User: The target is a transcriptional regulator of the AcrR family, from unclassified Gammaproteobacteria.

Target sequence: MAQRSKKDHIVACALPLFLEHGFKGTSIDMVVRASEVSKPTVYNHFPDKAALMLAVMLAWIENNKPLIMPVKDMDALDAFIRTHWLTDQAIRLYALVIGEGRRFPAARKLFWEQFDRLWQVAFGYVCERSPNLERAVVEPRLQRQLLDRLRQQ

Starting binder: SDDLINALFAAYILYTQDREAAIEYLKEKIEKLDGKKNPRIKELYERILDMLENSSNSKVDKLFKYIEKIMGLSDEEIIDKLNEYLDSQ

The predicted pose of the binder on its target:
Amino acid sequence: MAQRSKKDHIVACALPLFLEHGFKGTSIDMVVRASEVSKPTVYNHFPDKAALMLAVMLAWIENNKPLIMPVKDMDALDAFIRTHWLTDQAIRLYALVIGEGRRFPAARKLFWEQFDRLWQVAFGYVCERSPNLERAVVEPRLQRQLLDRLRQQ
Amino acid sequence: SDDLINALFAAYILYTQDREAAIEYLKEKIEKLDGKKNPRIKELYERILDMLENSSNSKVDKLFKYIEKIMGLSDEEIIDKLNEYLDSQ
């Protein structure tokens, strides 16, 4: 079992709070209670909630790197999207970033540049290696599936 | 278009799954690339491929972490910085 710093522990405890309550709905006091780390120690690591959100986003992205694998047809692509890209957590983060992202601009930038963009690169490669998948058909399908999932939020 | 940074990220994503898959990908990119139109990019891919084939996982991890750091720069700046990084290895 790997030893975890107080900083990493605070980040791990904050993620589910942001996902459940949103950025505005999560307070530092909630993080203090969930992590059992003193309020002064939390502020020593994270001067404000946006700094904490940035650390949470960085950790989440590191654990949710895109996956590339062969996909034989559109039904397999749809299943791949649901399983690996548009997971429940990913959709909650998309919704949070779109709805409240101006309150955490550094974390918002990171999410678009290093999660969303990397997935678009991954799908580009999947199309190159999948003769039955045309990029011009796949790209609009990715956008439509994301939009549909966000509308269900 | 198939720009430089997208190819570098595809190699990175594949590397995180299977180092041999990243090697195969770069070999294919080099083979398909018109060296007369893109000589600096072809040379860069060849140097990164050499790292993937011949260096420790630790060195390759550091290379890709550096690539992440410079991803916001222009293609010309990325090429210059990566060549400088590779020269120091």

Advisor: Every structure and outcome here is a computed prediction, with no measured affinity behind it.

User: The first trial changes the binder's Met71 to Gln. This loop methionine rests against the target's Glu113 and Gln114. What is your verdict?

Advisor: Favourable; predicted binding goes up, and this becomes the working design. Gln71 only grazes the target's Glu113 and Arg117, and a salt bridge from the binder's Lys65 to the target's Glu62 disappears. An amide may suit these charged surroundings, but the contacts don't explain the gain.

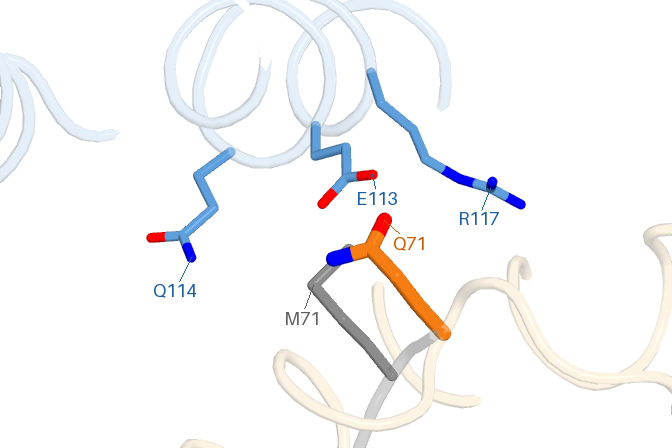
Met71 to Gln near the target's Glu113, Gln114 and Arg117, with the old side chain gray, the new one orange and target residues blue. Throughout, dashed lines are the polar contacts of just the one model drawn; the text follows the consensus of the predictions, so the two can differ.

User: Next come Leu14 to Pro and Gln17 to Leu, in the binder's first helix. Leu14 touches the target's Ile68 and Tyr125; Gln17 lies against its Leu67 and Ile68, hydrogen bonding to the Ile68 backbone. Is the variant stronger or weaker than the working design?

Advisor: Far weaker, by prediction, with no reliable placement on the target. Proline tends to disrupt helices, and leucine's side chain cannot hydrogen bond, so either could be responsible.

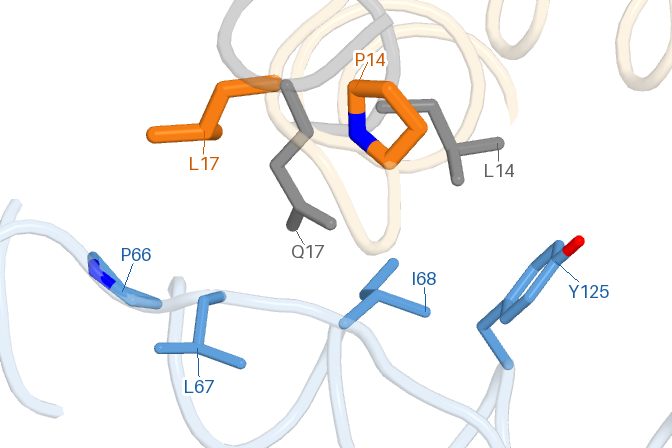
Leu14 to Pro and Gln17 to Leu, overlaid on the earlier design's pose beside the target's Pro66, Leu67, Ile68 and Tyr125.

User: Take Gln17 to Met with Gln71 to Lys. The former glutamine bonds to the target's Ile68 backbone, and the latter brushes its Glu113 and Arg117. Tell me whether affinity is gained or lost.

Advisor: Predicted affinity drops sharply, and the binding position becomes uncertain. Methionine gives up the backbone hydrogen bond, while lysine brings positive charge near the target's Arg117. Their effects can't be separated.

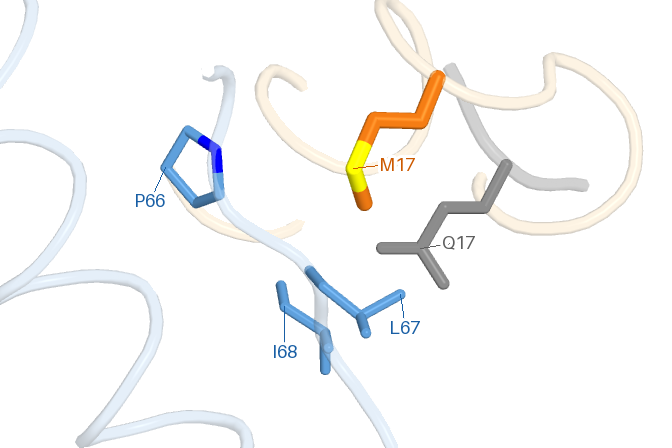
Gln17 to Met, beside the target's Pro66, Leu67 and Ile68.

User: How would you judge Ile5 to Met? This first-helix isoleucine makes only glancing contact with the target's Arg117.

Advisor: Favourable; modelled binding rises, and Met5 joins the working design. It too only skims Arg117, so the contacts offer little explanation. Methionine's greater flexibility, or its better fit in a helix, may help.

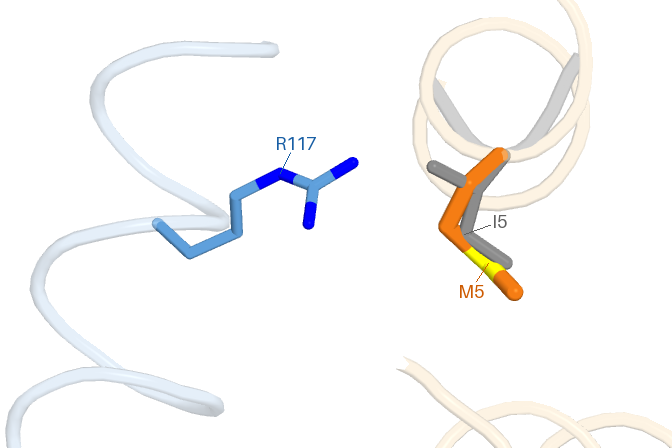
Ile5 to Met, with the target's Arg117.

User: Ile13, midway along that helix, nestles among the target's Pro66, Ile68, Leu118, Val121 and Ala122. Does Ile13 to Val make a stronger binder or a weaker one?

Advisor: A much weaker one is predicted, without a dependable bound structure. Valine is just one carbon smaller, which suggests that this hydrophobic pocket needs to be filled closely.

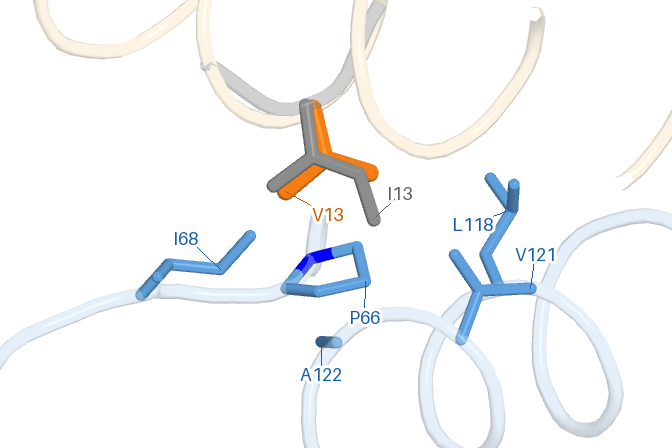
Ile13 to Val, among the target's Pro66, Ile68, Leu118, Val121 and Ala122.

User: In the binder's second helix, Glu28 forms a salt bridge with the target's Arg129. Does Glu28 to Gln gain or lose affinity?

Advisor: It loses predicted affinity. Gln28 keeps no lasting contact with the target. Since the side chains are almost the same shape, the negative charge is probably what holds the arginine.

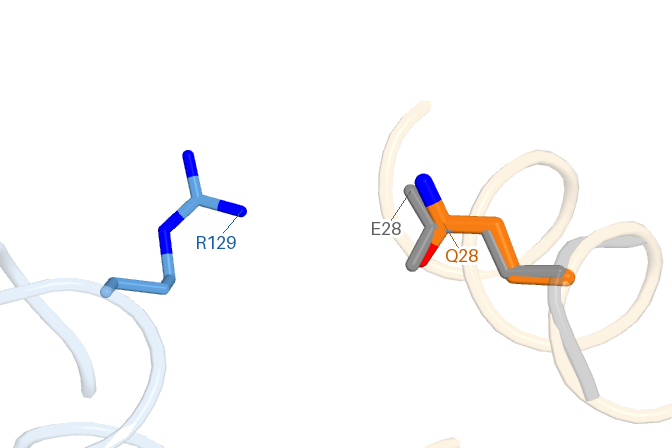
Glu28 to Gln, with the target's Arg129.

User: What verdict do you give Phe9 to Ile together with Gln17 to His? Phe9 covers the target's Arg117, Leu118 and Val121, while Gln17 meets its Leu67 and Ile68 and bonds to the Ile68 backbone.

Advisor: Unfavourable; computed binding goes down. Ile9 keeps the same partners. His17 still touches Leu67, but leaves Ile68 and bonds to the target's Pro66 backbone instead. That shift may be costly, though the isoleucine could also fit less well.

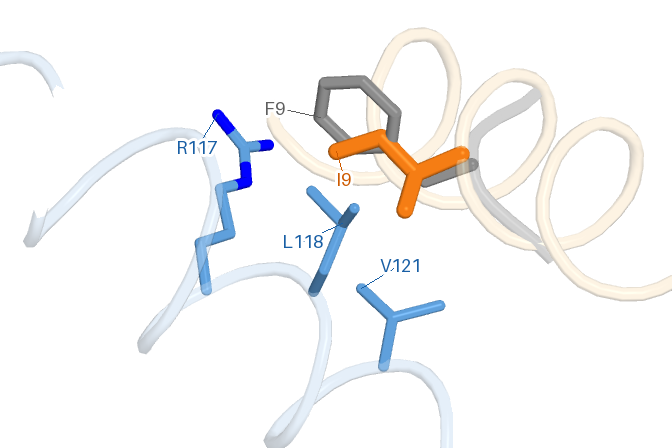
Phe9 to Ile, against the target's Arg117, Leu118 and Val121.

User: The binder's Ala10, in the first helix, just reaches the target's Val121. Is the Ala10 to Met variant stronger or weaker?

Advisor: Far weaker in the prediction, even though Met10 reaches the target's Ile68, Val121 and Tyr125. The binder's Phe9 loses the target's Val121, and its Ile13 loses Ala122. Around the target's Lys65, the binder's Tyr12 trades a hydrogen bond for simple contact and its Glu68 gains a salt bridge. The added bulk probably pushes the helix out of its seat.

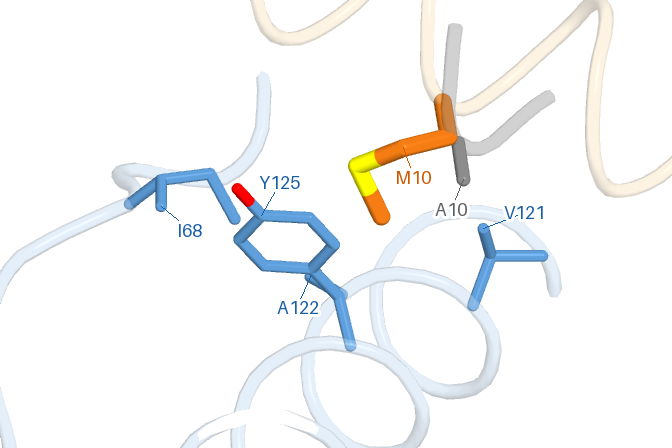
Ala10 to Met, near the target's Ile68, Val121, Ala122 and Tyr125.

User: In the working design, Gln71 now leans on the target's Glu113. Tell me whether Gln71 to Ile gains or loses affinity.

Advisor: The expected loss is large, and no trustworthy complex emerges. Isoleucine cannot hydrogen bond with the polar groups here. Methionine did allow binding, so branching close to the backbone may also suit this loop poorly.

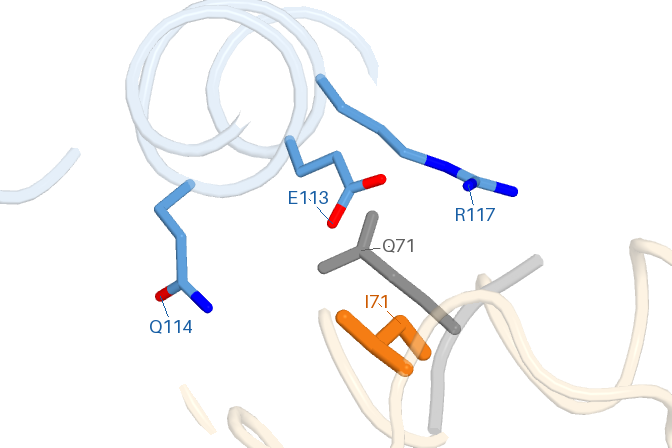
Gln71 to Ile, near the target's Glu113, Gln114 and Arg117.

User: How do you rate Thr16 to Arg with Leu26 to Ile? They sit in the binder's first and second helices respectively, and neither has a persistent target contact.

Advisor: Favourable; predicted binding improves, and both enter the working design. Arg16 lies along the target's Lys65, despite their like charges, and hydrogen bonds to its Pro66 backbone. The binder's Ile13 also reaches the target's Leu67, while its Tyr12 loses the hydrogen bond to Lys65. Ile26 makes no steady contact, so arginine looks the likelier contributor, but this trial doesn't isolate it.

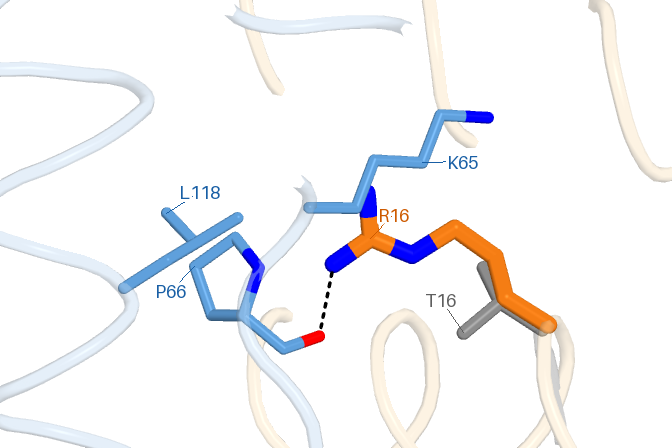
Thr16 to Arg, near the target's Lys65, Pro66 and Leu118.

User: Consider Leu14 to Gln, where the leucine spans the target's Ile68 and Tyr125. Stronger or weaker than the working design?

Advisor: Weaker, as modelled. Gln14 retains Ile68 but loses Tyr125, and the charge of the binder's Arg16 is no longer close to the target's Lys65. A polar amide is probably a poorer partner than leucine for the tyrosine ring.

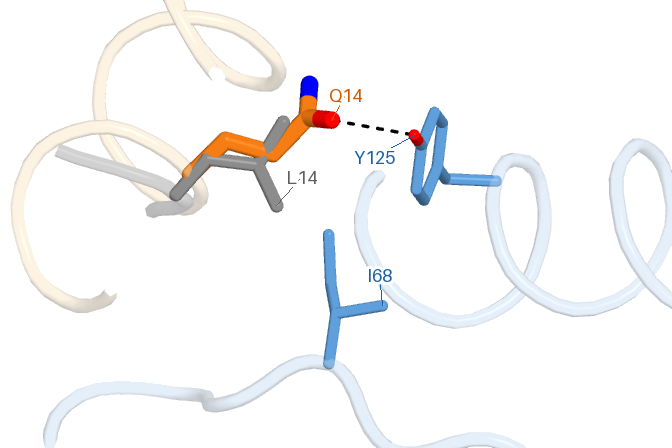
Leu14 to Gln, beside the target's Ile68 and Tyr125.

User: Does Arg16 to Glu gain or lose affinity? The arginine runs beside the target's positively charged Lys65 and bonds to its Pro66 backbone.

Advisor: It is predicted to lose affinity. Glu16 does form a salt bridge with Lys65, but it no longer lies against that residue or bonds to Pro66. Close contact with the lysine may be worth more than a charge pair, which has to compete with water.

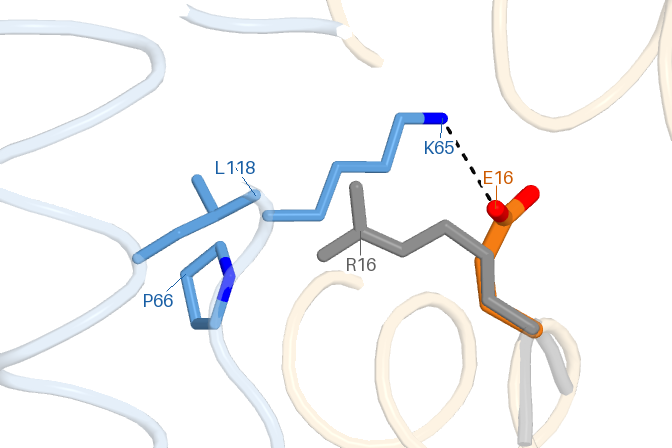
Arg16 to Glu, near the target's Lys65, Pro66 and Leu118.

User: What is the verdict on Ile13 to Tyr? The isoleucine now contacts the target's Leu67, Ile68, Leu118, Val121 and Ala122.

Advisor: Strongly unfavourable; computed binding falls steeply, and the binder finds no convincing position. Tyrosine is probably too large for the pocket. Together with the valine result, this points to a narrow size preference.

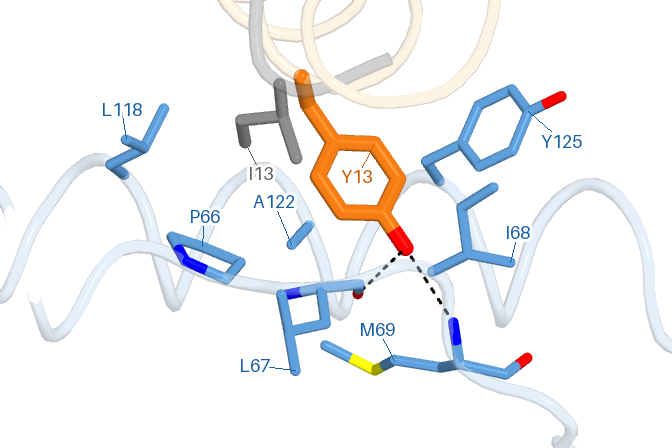
Ile13 to Tyr, among the target's Pro66, Leu67, Ile68, Met69, Leu118, Ala122 and Tyr125.

User: Asn6, early in the first helix, hydrogen bonds to the target's Arg117 and touches its Val121. Does Asn6 to Leu give a stronger or a weaker binder?

Advisor: A far weaker one, the prediction says. Leu6 keeps Val121 but cannot bond to Arg117, and the binder's Gln71 loses a hydrogen bond it has been making to the target's Glu113 backbone. Asparagine may hold the arginine in a way that steadies this whole polar region.

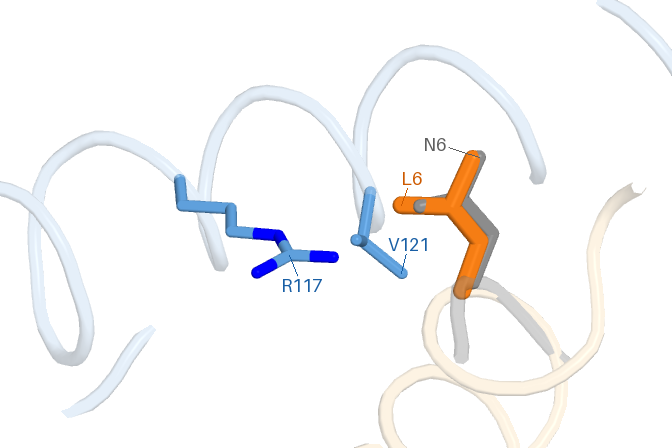
Asn6 to Leu, with the target's Arg117 and Val121.

User: Now Arg16 to Ile, again replacing the side chain that flanks the target's Lys65 and bonds to its Pro66 backbone. Is affinity gained or lost?

Advisor: Neither; predicted affinity is about the same, and the working design keeps arginine. Ile16 rests against Lys65 without the hydrogen bond or the like charge, and the binder's Ile13 slips off the target's Leu67. Arginine and isoleucine both lie against the lysine, whereas glutamate doesn't, so that contact may be what counts.

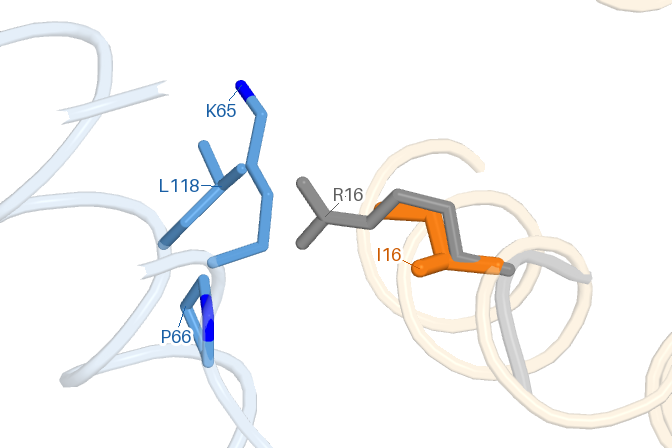
Arg16 to Ile, near the target's Lys65, Pro66 and Leu118.

User: What do you make of Phe9 to Leu? The ring sits against the target's Arg117, Leu118 and Val121.

Advisor: Favourable; expected binding goes up, and Leu9 is carried forward. It keeps those partners. The binder's Gln71 gains a hydrogen bond to the target's Arg117, while its Arg16 loses the one to Pro66. Leucine's shape may let Arg117 settle better. Isoleucine here came paired with another replacement, so the two can't be compared directly.

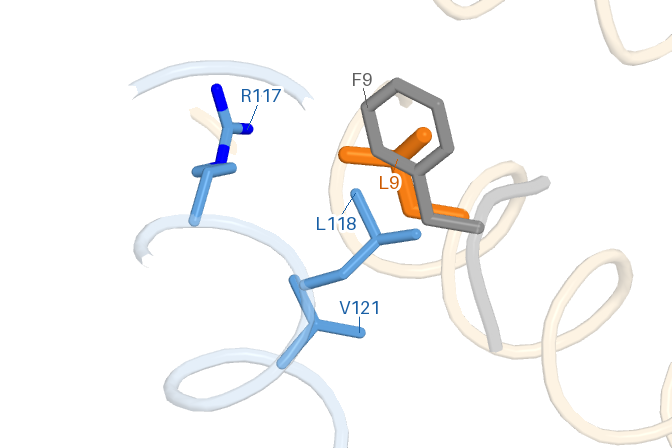
Phe9 to Leu, against the target's Arg117, Leu118 and Val121.

User: The binder's own Glu68, in its fourth helix, touches the target's Gln114. Is the Glu68 to Leu variant stronger or weaker?

Advisor: Stronger, by prediction, and it becomes the working design. Leu68 keeps Gln114 and also reaches the target's Leu118, probably extending the hydrophobic interface where a charged group had little to offer.

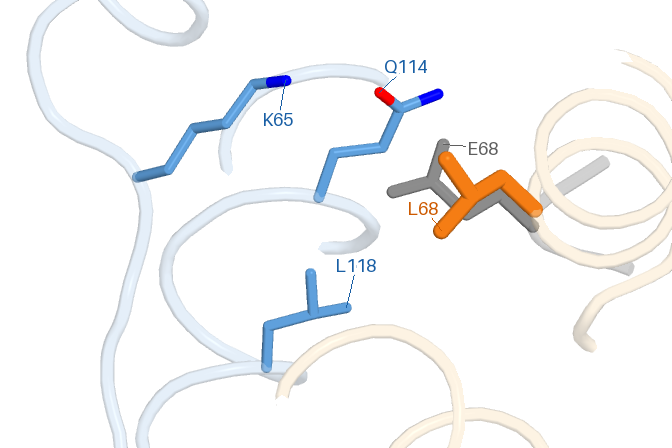
Glu68 to Leu, near the target's Lys65, Gln114 and Leu118.

User: Which design is best overall, and what does this target want from a binder?

Advisor: That last one, predicted to bind far better than the start, with a confidently modelled interface. It carries Ile5 to Met, Phe9 to Leu, Thr16 to Arg, Leu26 to Ile, Glu68 to Leu and Met71 to Gln.

Final binder: SDDLMNALLAAYILYRQDREAAIEYIKEKIEKLDGKKNPRIKELYERILDMLENSSNSKVDKLFKYILKIQGLSDEEIIDKLNEYLDSQ

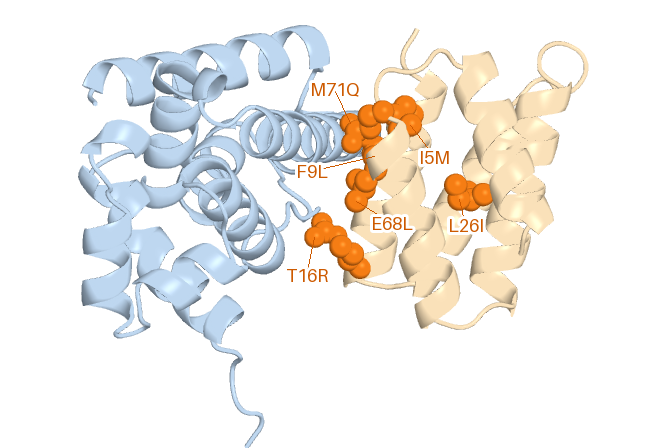
The whole final complex, with the target pale blue, the binder pale orange and side chains that differ from the start as orange spheres.

The predictions favour a closely fitted hydrophobic centre on the binder's first helix. Ile13 fills the pocket between the target's Leu67–Ile68 loop and its Leu118, Val121 and Ala122. Around it, the binder does best with leucine at 9, 14 and 68, a small alanine at 10, and methionine at 5.

At the edges, they favour specific polar partners: the binder's Asn6 and Gln71 for the target's Arg117, with Gln71 also bonding to the Glu113 backbone, and Glu28 for the target's Arg129. The binder's Gln17 bonds to the target's Ile68 backbone and seems worth keeping, though it was never replaced alone. Position 16 accepts arginine or isoleucine against the target's Lys65.

They disfavour resizing Ile13, adding bulk at 10, putting glutamine at 14 or glutamate at 16, neutralising Glu28, and swapping Asn6 or Gln71 for hydrophobic side chains.